Tuning a helical minibinder against a Pseudomonas transporter protein

The starting design is a 93-residue minibinder with three helices. It sits against a largely helical target taken from the permease protein of a Pseudomonas branched-chain amino acid ABC transporter. All the structures and effects on binding described here are computed estimates, and none has been tested in the lab.

Target sequence: MQPIFFSAMAAELLAARMRFLGNAELLADTYEYNPPAGFEPESWADAAQAITEALKAGQAIPATPRNVELLVESLEGTHLIELAPPTKRRGLIELANMVAKRLEKYIGRPVRPELGHL

Starting binder sequence: RKLLEEAKDLLNDAYDDAKKTKNITNEDDVDKIKEELKEQFKKEKKEIIEKLKKRGDNKKEKSIEVLIEIIIDIVALLFRLELQEKQEEKEKQ

Here is the predicted structure of the unmutated complex.
């Protein structure tokens, strides 16, 4: 599978969400988040950190099953858009939808971003 | 939930301050703001961590540092989206 490249803005969105997914305490404190079956904290955190570093470096993300799972979860399972002022959330939502649509096309299955209470 | 609400306040303050004090016309300006926020939070880290702790669990200093990094990334992203909107407007002319 060819590595997945993201634009600078998409990479920044995903990196912020990856930082969140890579921290089990923050997940537990901020949301009632249930990780996917088979999640091992050490393994998930390491993969999320590696993805974060690659995104920050403008590098393509290897399309391993674990990386794909984390990319999908970063879009479907977190509410970081809620951190933005309500008047600024529309642009973030549109970006998240665009990134999710691209990932869906790439992997051949639906990706439905979590948009908070909009 | 309480930690998230404090993070919202910190993000809004950082965004508003940068918007009032910086003339943002290109991606280099956004990158500079991002670096300036990193330095600002480094200097003010103790106060920010204590403010976030009042809204959350005092045992979670590492999580608070990660949340500060997330705030910086989102502030930068908001400005990048604003630049994109301005560029699209210009191209329609």
């Amino acid at each position: 599978m060819q590595p997945i490249f993201f634009s600078a803005m998409a990479a920044e969105l995903l990196a912020a969400r990856m930082r969140f997914l890579g921290n089990a305490e923050l997940l537990a404190d901020t949301y009632e988040y249930n990780p996917p079956a088979g999640f091992e904290p050490e393994s998930w955190a390491d993969a999320a950190q590696a993805i974060t570093e690659a995104l920050k470096a403008g590098q393509a993300i290897p399309a391993t099953p674990r990386n794909v799972e984390l990319l999908v979860e970063s879009l479907e399972g977190t509410h970081l858009i809620e951190l933005a002022p309500p008047t600024k959330r529309r642009g973030l939502i549109e970006l998240a939808n665009m990134v999710a649509k691209r990932l869906e096309k790439y992997i051949g299955r639906p990706v439905r971003p979590e948009l908070g209470h909009l | 939930r309480k930690l998230l609400e404090e993070a919202k306040d910190l993000l809004n303050d950082a965004y508003d301050d940068a918007k009032k004090t910086k003339n943002i016309t290109n991606e280099d300006d956004v990158d500079k703001i991002k670096e300036e926020l990193k330095e600002q939070f480094k200097k003010e880290k103790k106060e920010i961590i204590e403010k976030l702790k009042k809204r959350g669990d005092n045992k979670k200093e590492k999580s608070i540092e990660v949340l500060i990094e997330i705030i910086i990334d989102i502030v930068a992203l908001l400005f990048r989206l604003e630049l994109q909107e301005k560029q699209e407007e210009k191209e329609k002319q």

Helix 3 of the binder lies along the target. Its I70 rests on the target's A16, R19, F20 and L80, while I74, L77, L78 and L81 cover a greasy surface that includes the target's M9, L13, L83 and L92. Polar side chains line the edge: the binder's S63 hydrogen bonds to the target's N23 and E25, and E69, D73 and R80 form salt bridges. Helix 1 runs alongside, with L4, K8 and L11 against the target's L83 and Y15 against its K88.

Each candidate carries one or more binder mutations and is compared with the working design, meaning the best one so far.

Candidate 1. After E82→D, predicted binding is on par with that of the working design. The binder's E82, on helix 3, has no steady contact, whereas the shorter aspartate forms a salt bridge with the target's K88. Meanwhile, the binder's Y15 loses its hydrogen bond to that same lysine and D73 loses its salt bridge to the target's K56. The new pairing may simply offset the old ones. The mutation is not kept.

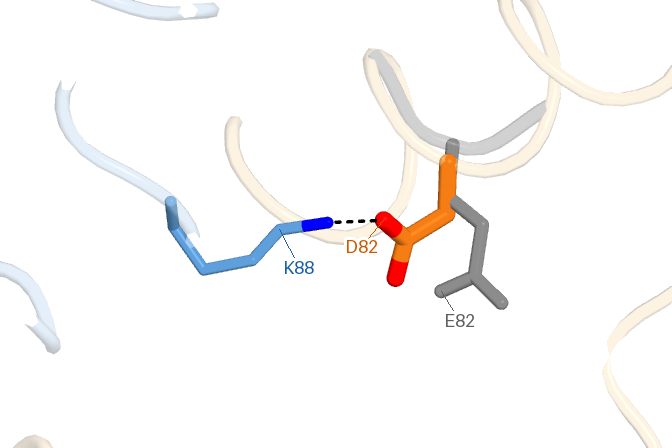
E82→D beside the target's K88, with the old side chain in gray, the new one in orange and target residues in blue. Here and below, any dashes link polar atoms that lie close in one sampled model; some don't hold up in repeat predictions, and the text doesn't count them.

Candidate 2. Let's talk about K8→W. It makes no real difference to modeled binding. The lysine, on helix 1, lies against the target's E82 and L83, and the tryptophan settles instead on the target's P85 and P86. Aromatic rings stack well on prolines, but here one contact patch is traded for another, and the binder's Y15 again loses its hydrogen bond. K8 stays.

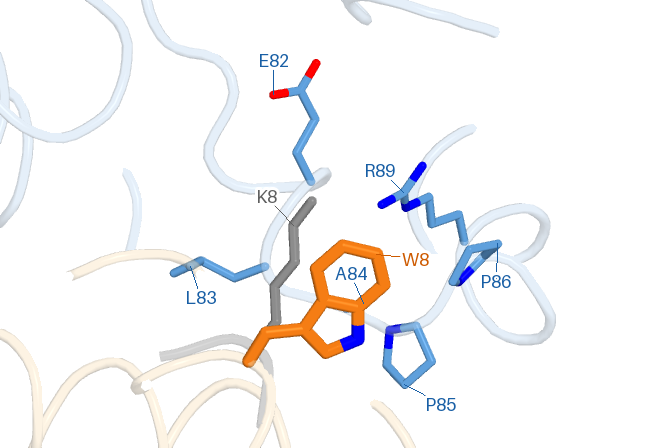
K8→W with the target's E82, L83, P85 and P86.

Candidate 3. Next comes L3→A + K62→Y + R80→E. The predicted verdict is a large loss. The model cannot place this binder on the target with confidence, so there are only the old contacts to reason from. The binder's L3 and K62 just graze the target, but R80 lies against the target's M9 and pairs with its E12. A glutamate there would turn attraction into repulsion, making it the leading suspect, though the three mutations are not tested separately. All are dropped.

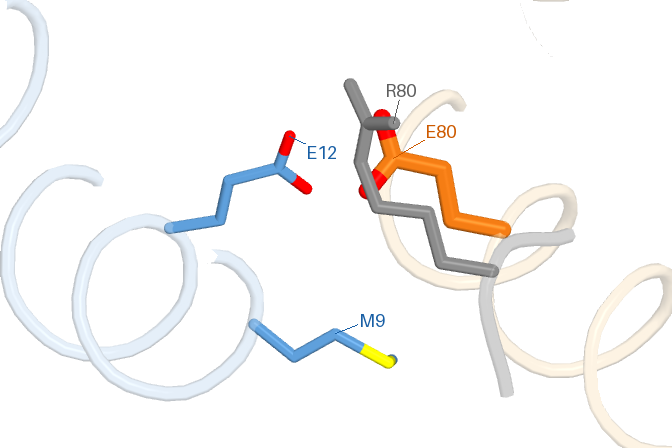
R80→E with the target's M9 and E12.

Candidate 4. The predicted effect of R1→M + I70→Q + I74→R + L78→F is much weaker binding. No reliable pose emerges. The binder's R1 only brushes the target, but the other three positions form a hydrophobic stripe on helix 3, facing the target's F20, L83 and L92. Glutamine and arginine would bring polar groups to a surface that offers them little in return for shedding water, and phenylalanine could crowd its site. Any of these could contribute, and the working design is unchanged.

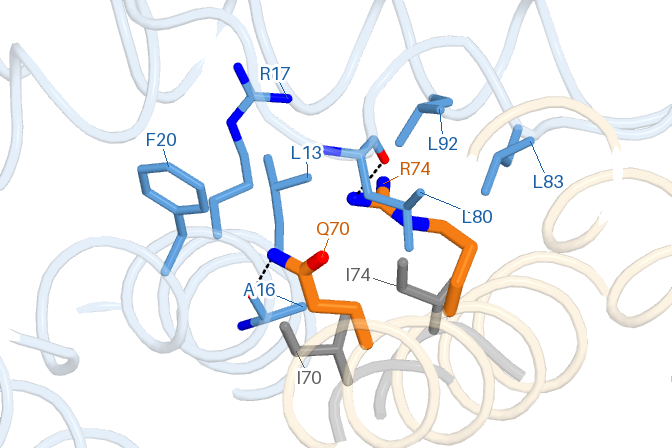
I70→Q and I74→R with the target's A16, F20, L80, L83 and L92.

Candidate 5. A note on L11→G + Y15→F + D57→S: computed binding stays put. On helix 1, glycine gives up most of the leucine's contact with the target's L83. Phenylalanine cannot make the tyrosine's hydrogen bond to the target's K88, but it still lies against that lysine and also reaches P85. Loop position 57 has no steady contact either way, although the nearby binder residue K59 gains a salt bridge to the target's D29. Gains and losses may cancel, and the set is left behind.

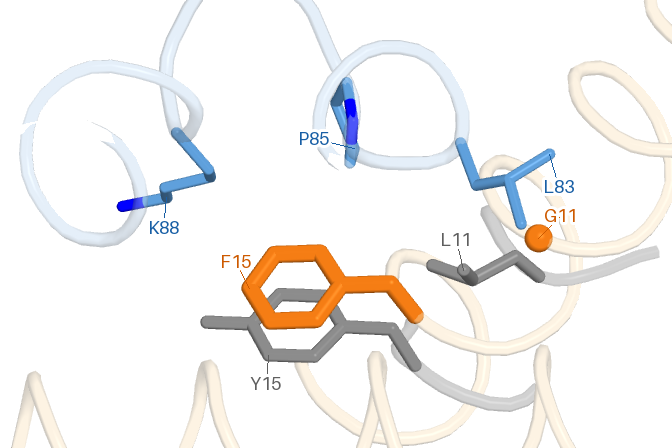
Y15→F and L11→G with the target's L83, P85 and K88.

Candidate 6. With I70→A + D73→W + L78→Y + Q84→Y, binding is predicted to be far worse than that of the working design. The complex has no trustworthy arrangement. Alanine would remove most of the side chain that fills the site by the target's A16 and F20. Large rings at binder positions 73 and 78 would have to fit where smaller residues meet the target's R19 and L92, while the binder's Q84 hardly touches the target to begin with. A cavity combined with crowding is a plausible explanation. None of the four is kept.

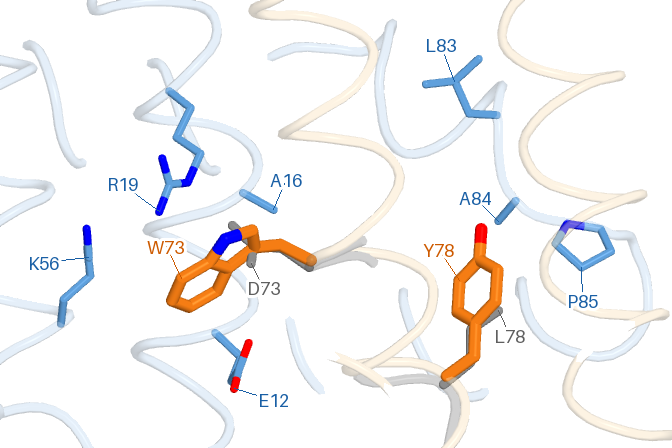
L78→Y and D73→W with the target's E12, R19, K56, L83 and A84.

Candidate 7. Consider S63→A. It leaves predicted binding essentially unchanged. The serine, early in helix 3, hydrogen bonds to the target's N23 and E25. Alanine gives up those bonds but nestles against the target's E25 and L26, and the binder's L67 also reaches L26. Hydrogen bonds at the edge of an interface compete with water, which may be why a little nonpolar contact can stand in for them. S63 remains.

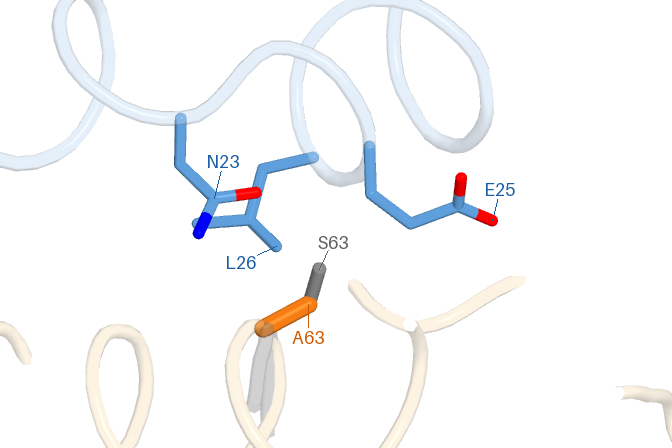
S63→A with the target's N23, E25 and L26.

Candidate 8. For L4→M + E69→P + I70→V + L81→M, the computed verdict is a loss. Both methionines keep much the same company as the leucines they replace. The smaller valine at position 70 still touches the target's R19 and L80 but no longer reaches A16 or F20. Proline at 69 removes a salt bridge to the target's R19 and, lacking a backbone NH, may distort helix 3. These neighboring changes look like the costly ones, though their shares cannot be separated. The candidate is discarded.

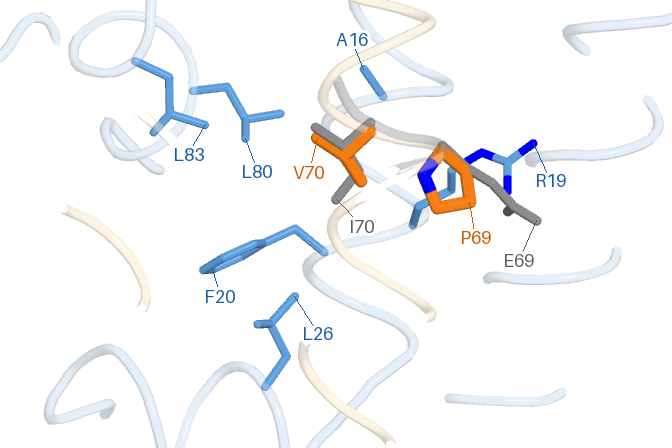
I70→V and E69→P with the target's A16, R19, F20 and L80.

Candidate 9. The expected effect of L3→E + S63→T + L77→E is that binding gets far weaker. The model finds no convincing placement. The binder's L77 sits among the target's M9, L13, L92 and L95, so a glutamate would bury a charge in oily surroundings, with the target's acidic E12 nearby. That seems the likeliest problem, although glutamate at position 3 could also be repelled by the target's D29, and threonine adds a branch beside its N23 and E25. Nothing carries forward.

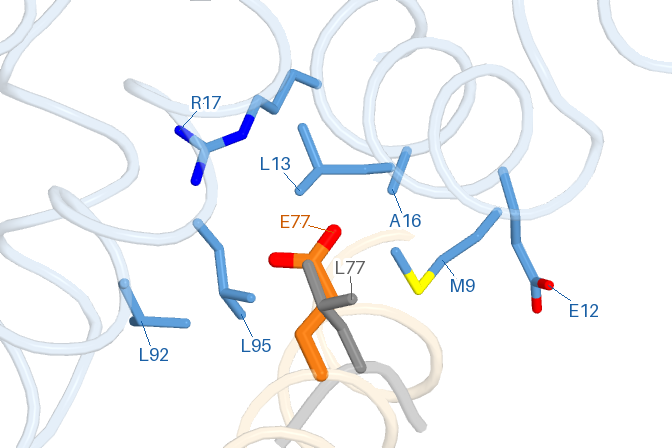
L77→E with the target's M9, E12, L13, L92 and L95.

Candidate 10. On to E27→Q + I74→L + A76→T: modeled binding holds level. Position 27, on helix 2, has no steady target contact with either residue. Leucine at 74 leans on the target's L83 just as isoleucine does, and threonine at 76 only skims the target's E12, as alanine does. With the contacts so similar, a tie is unsurprising, and the working design stands.

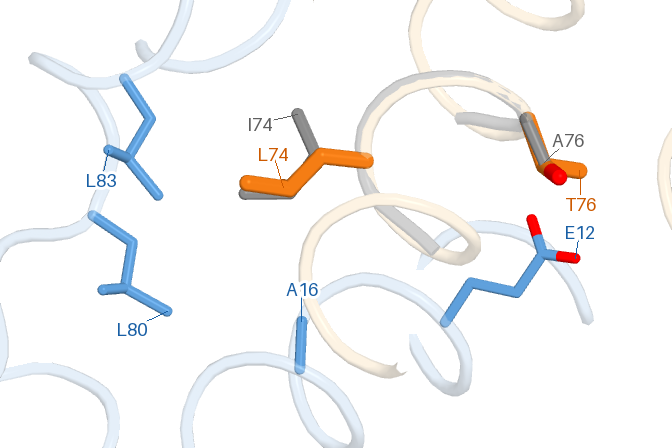
I74→L and A76→T with the target's E12, A16, L80 and L83.

Candidate 11. Predicted binding after L4→F + Q40→V + E69→A matches that of the working design. The phenylalanine keeps the leucine's contacts with the target's T30 and L83 and swaps Y31 for E82. Position 40 stays clear of the interface. Alanine at 69 still touches the target's R19 but forfeits the salt bridge, so either that bridge is worth little or another change makes up for it. The set is not adopted.

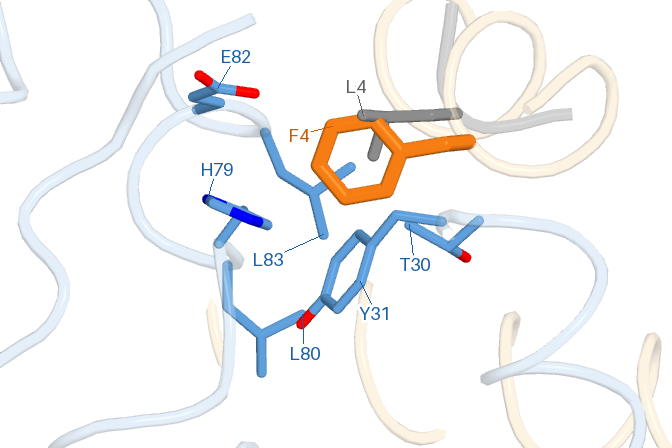
L4→F with the target's T30, Y31, E82 and L83.

Candidate 12. Now let's talk about D73→N. It helps predicted binding. The aspartate, midway along helix 3, forms salt bridges with the target's R19 and K56, but it also sits close to the negatively charged E12. Asparagine is nearly the same shape and neutral. It gives up the bridges and only lightly touches the target's E12 and A16, while the binder's I74 gains contact with the target's L80. Relief from repulsion, and perhaps from the cost of partly burying a charge, appears to outweigh the lost pairings. This becomes the working design.

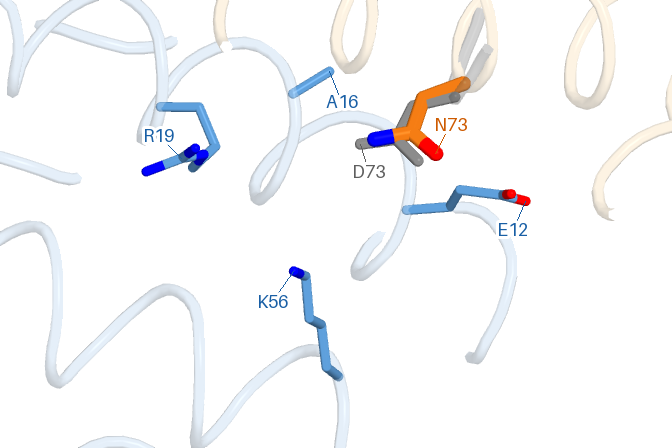
D73→N with the target's E12, A16, R19 and K56.

Candidate 13. Next is R1→G + L4→F + A76→T. The modeled verdict is a gain. The binder's R1 has no steady contact in the working design, whereas glycine makes a backbone-to-backbone hydrogen bond with the target's D29. F4 also bonds to D29 through backbone while resting on the target's T30, E82 and L83. T76 still only skims the target's E12. The start of helix 1 seems better seated. L4→F and A76→T each appeared in a tie earlier, which makes the glycine tempting to credit, but the background has changed and no candidate isolates it. All three carry forward.

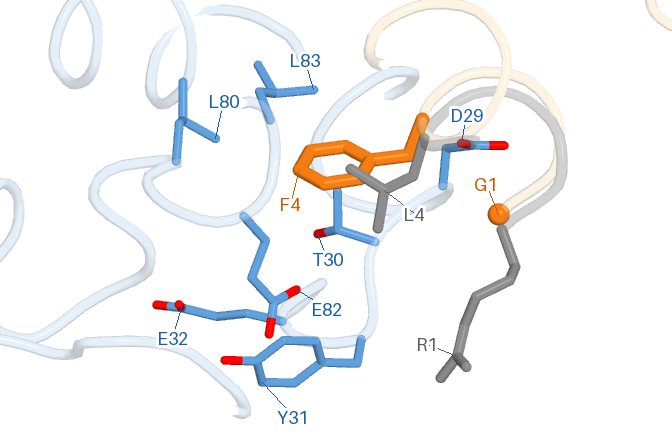
L4→F and R1→G with the target's D29, T30, Y31, E82 and L83.

Candidate 14. The predicted effect of L78→V is weaker binding. Both side chains touch the target's K88 and L92, so the local contacts do not explain the drop. Elsewhere, the binder's I70 loses touch with the target's A16, and K34 loses its salt bridge to the target's E12. Valine is shorter and less comfortable in a helix, so it may fill the site less well and shift the fit. L78 stays.

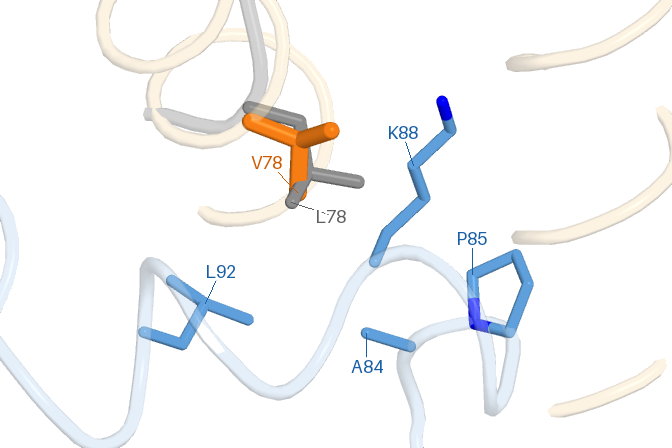
L78→V with the target's A84, P85, K88 and L92.

Candidate 15. A note on K8→G + Y15→F + T76→I: computed binding goes down. Glycine loses most of the lysine's contact with the target's L83 and may loosen helix 1. Phenylalanine at 15 lies against the target's K88 as tyrosine does. Isoleucine at 76 makes little contact itself, but the binder's R80, a turn away, no longer lies snugly against the target's E12. Since Y15→F was tolerated in candidate 5, the other two look more suspect, though neither is singled out. The set is dropped.

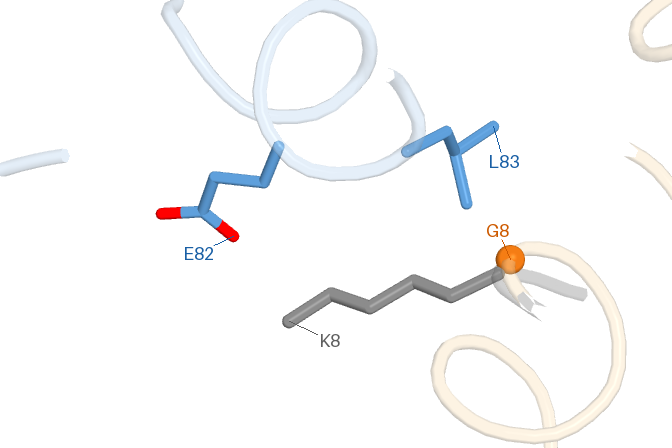
K8→G with the target's E82 and L83.

Candidate 16. With I74→L alone, predicted binding is about equal to that of the working design. The isoleucine touches the target's L83, and leucine extends that to A16 and L80. A wider spread of contacts brings no clear benefit here, suggesting that either hydrophobic shape serves. The working design keeps I74.

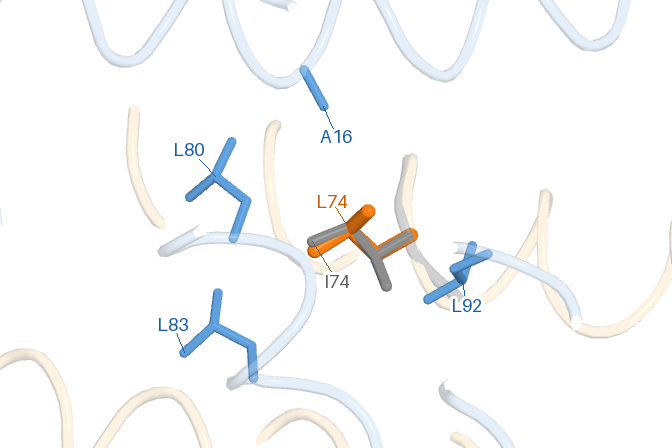
I74→L with the target's A16, L80, L83 and L92.

Candidate 17. Let's turn to A7→G + K62→N + I74→L + L77→A. Together they improve modeled binding. G7 and N62 barely reach the target, so the visible action is on helix 3. Alanine at 77 surrenders the leucine's broad contact with the target's M9, L13, L92 and L95 and makes a backbone hydrogen bond with its E12. L74 now lies on the target's A16 and L92. On helix 1, K2 gains a backbone hydrogen bond to the target's D29, and L11 and N12 reach its A84 and P85.

Perhaps the smaller residue lets the binder settle closer, with L74 covering some of the vacated surface. That would also fit candidate 9, if the trouble there was added charge rather than the missing leucine. I74→L alone was neutral and L77→A is never tested alone, so the credit belongs to the combination. All four are kept.

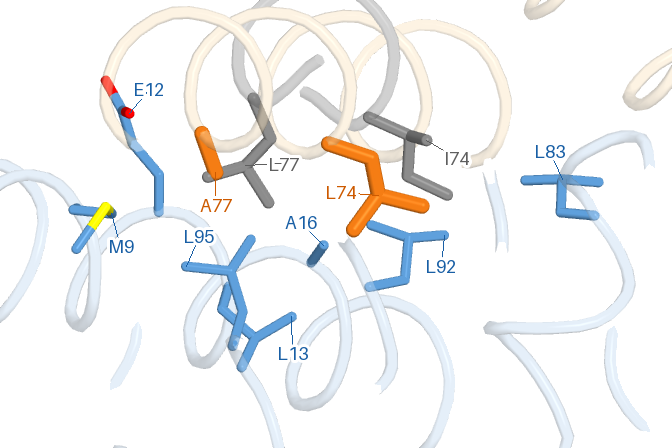
L77→A and I74→L with the target's M9, E12, L13, A16, L92 and L95.

Candidate 18. For K2→H + Y15→N + E69→K + I70→W, the predicted verdict is a large loss. No dependable pose is found. Tryptophan probably overfills the site that I70 occupies by the target's A16, F20 and L80, and lysine at 69 would face the target's R19 with a like charge. Asparagine removes the ring that rests on the target's K88, while histidine could in principle preserve K2's backbone bond. The blame cannot be divided, and the working design is retained.

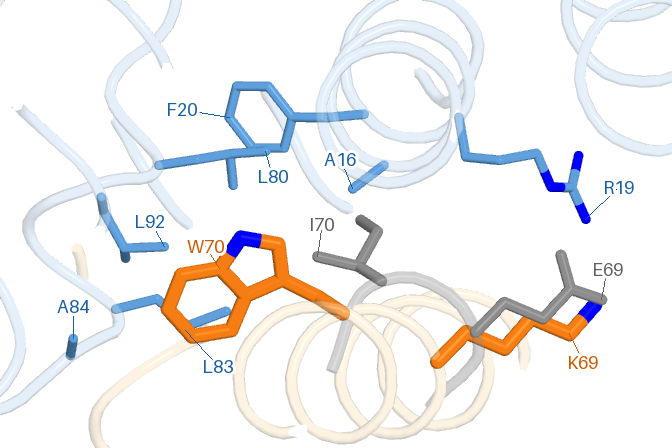
I70→W and E69→K laid onto the earlier design's pose, with the target's A16, R19, F20 and L80.

The best design overall is candidate 17, which carries R1→G + L4→F + A7→G + K62→N + D73→N + I74→L + A76→T + L77→A. It is predicted to bind far better than the starting design, and its interface is modeled with confidence.

Final binder sequence: GKLFEEGKDLLNDAYDDAKKTKNITNEDDVDKIKEELKEQFKKEKKEIIEKLKKRGDNKKENSIEVLIEIIINLVTALFRLELQEKQEEKEKQ

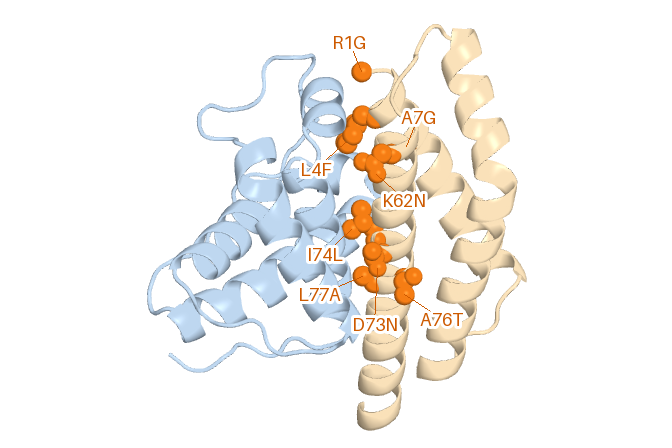
The whole final complex, with the target in pale blue, the binder in pale orange and side chains that differ from the start as orange spheres.

So what does this target want? The predictions favor a hydrophobic stripe of moderately sized side chains on the binder's helix 3. That means isoleucine at 70 against the target's A16, R19, F20 and L80, leucine or isoleucine at 74, and leucines at 78 and 81 along the target's helix bearing G91, L92 and L95. Every candidate that alters position 70 or 78 fares worse, although only L78→V is tested alone. Position 77 can be as small as alanine, at least alongside L74.

Around the target's acidic E12, the predictions favor neutral asparagine over aspartate at binder position 73, and the best design keeps R80 and K34 as positive partners. On helix 1, the favored arrangement has the binder's first few residues hydrogen bonding through backbone to the target's D29, a hydrophobic residue at 4 against the target's T30 and L83, and an aromatic ring at 15 against its K88. Edge contacts, such as the hydrogen bonds from the binder's S63 and Y15, look more negotiable.

The changes to avoid, judging mostly from candidates with several mutations, are charges or bulky rings in the hydrophobic stripe, a smaller residue at 70 or 78, proline within helix 3, and like charges facing the target's E12 or R19.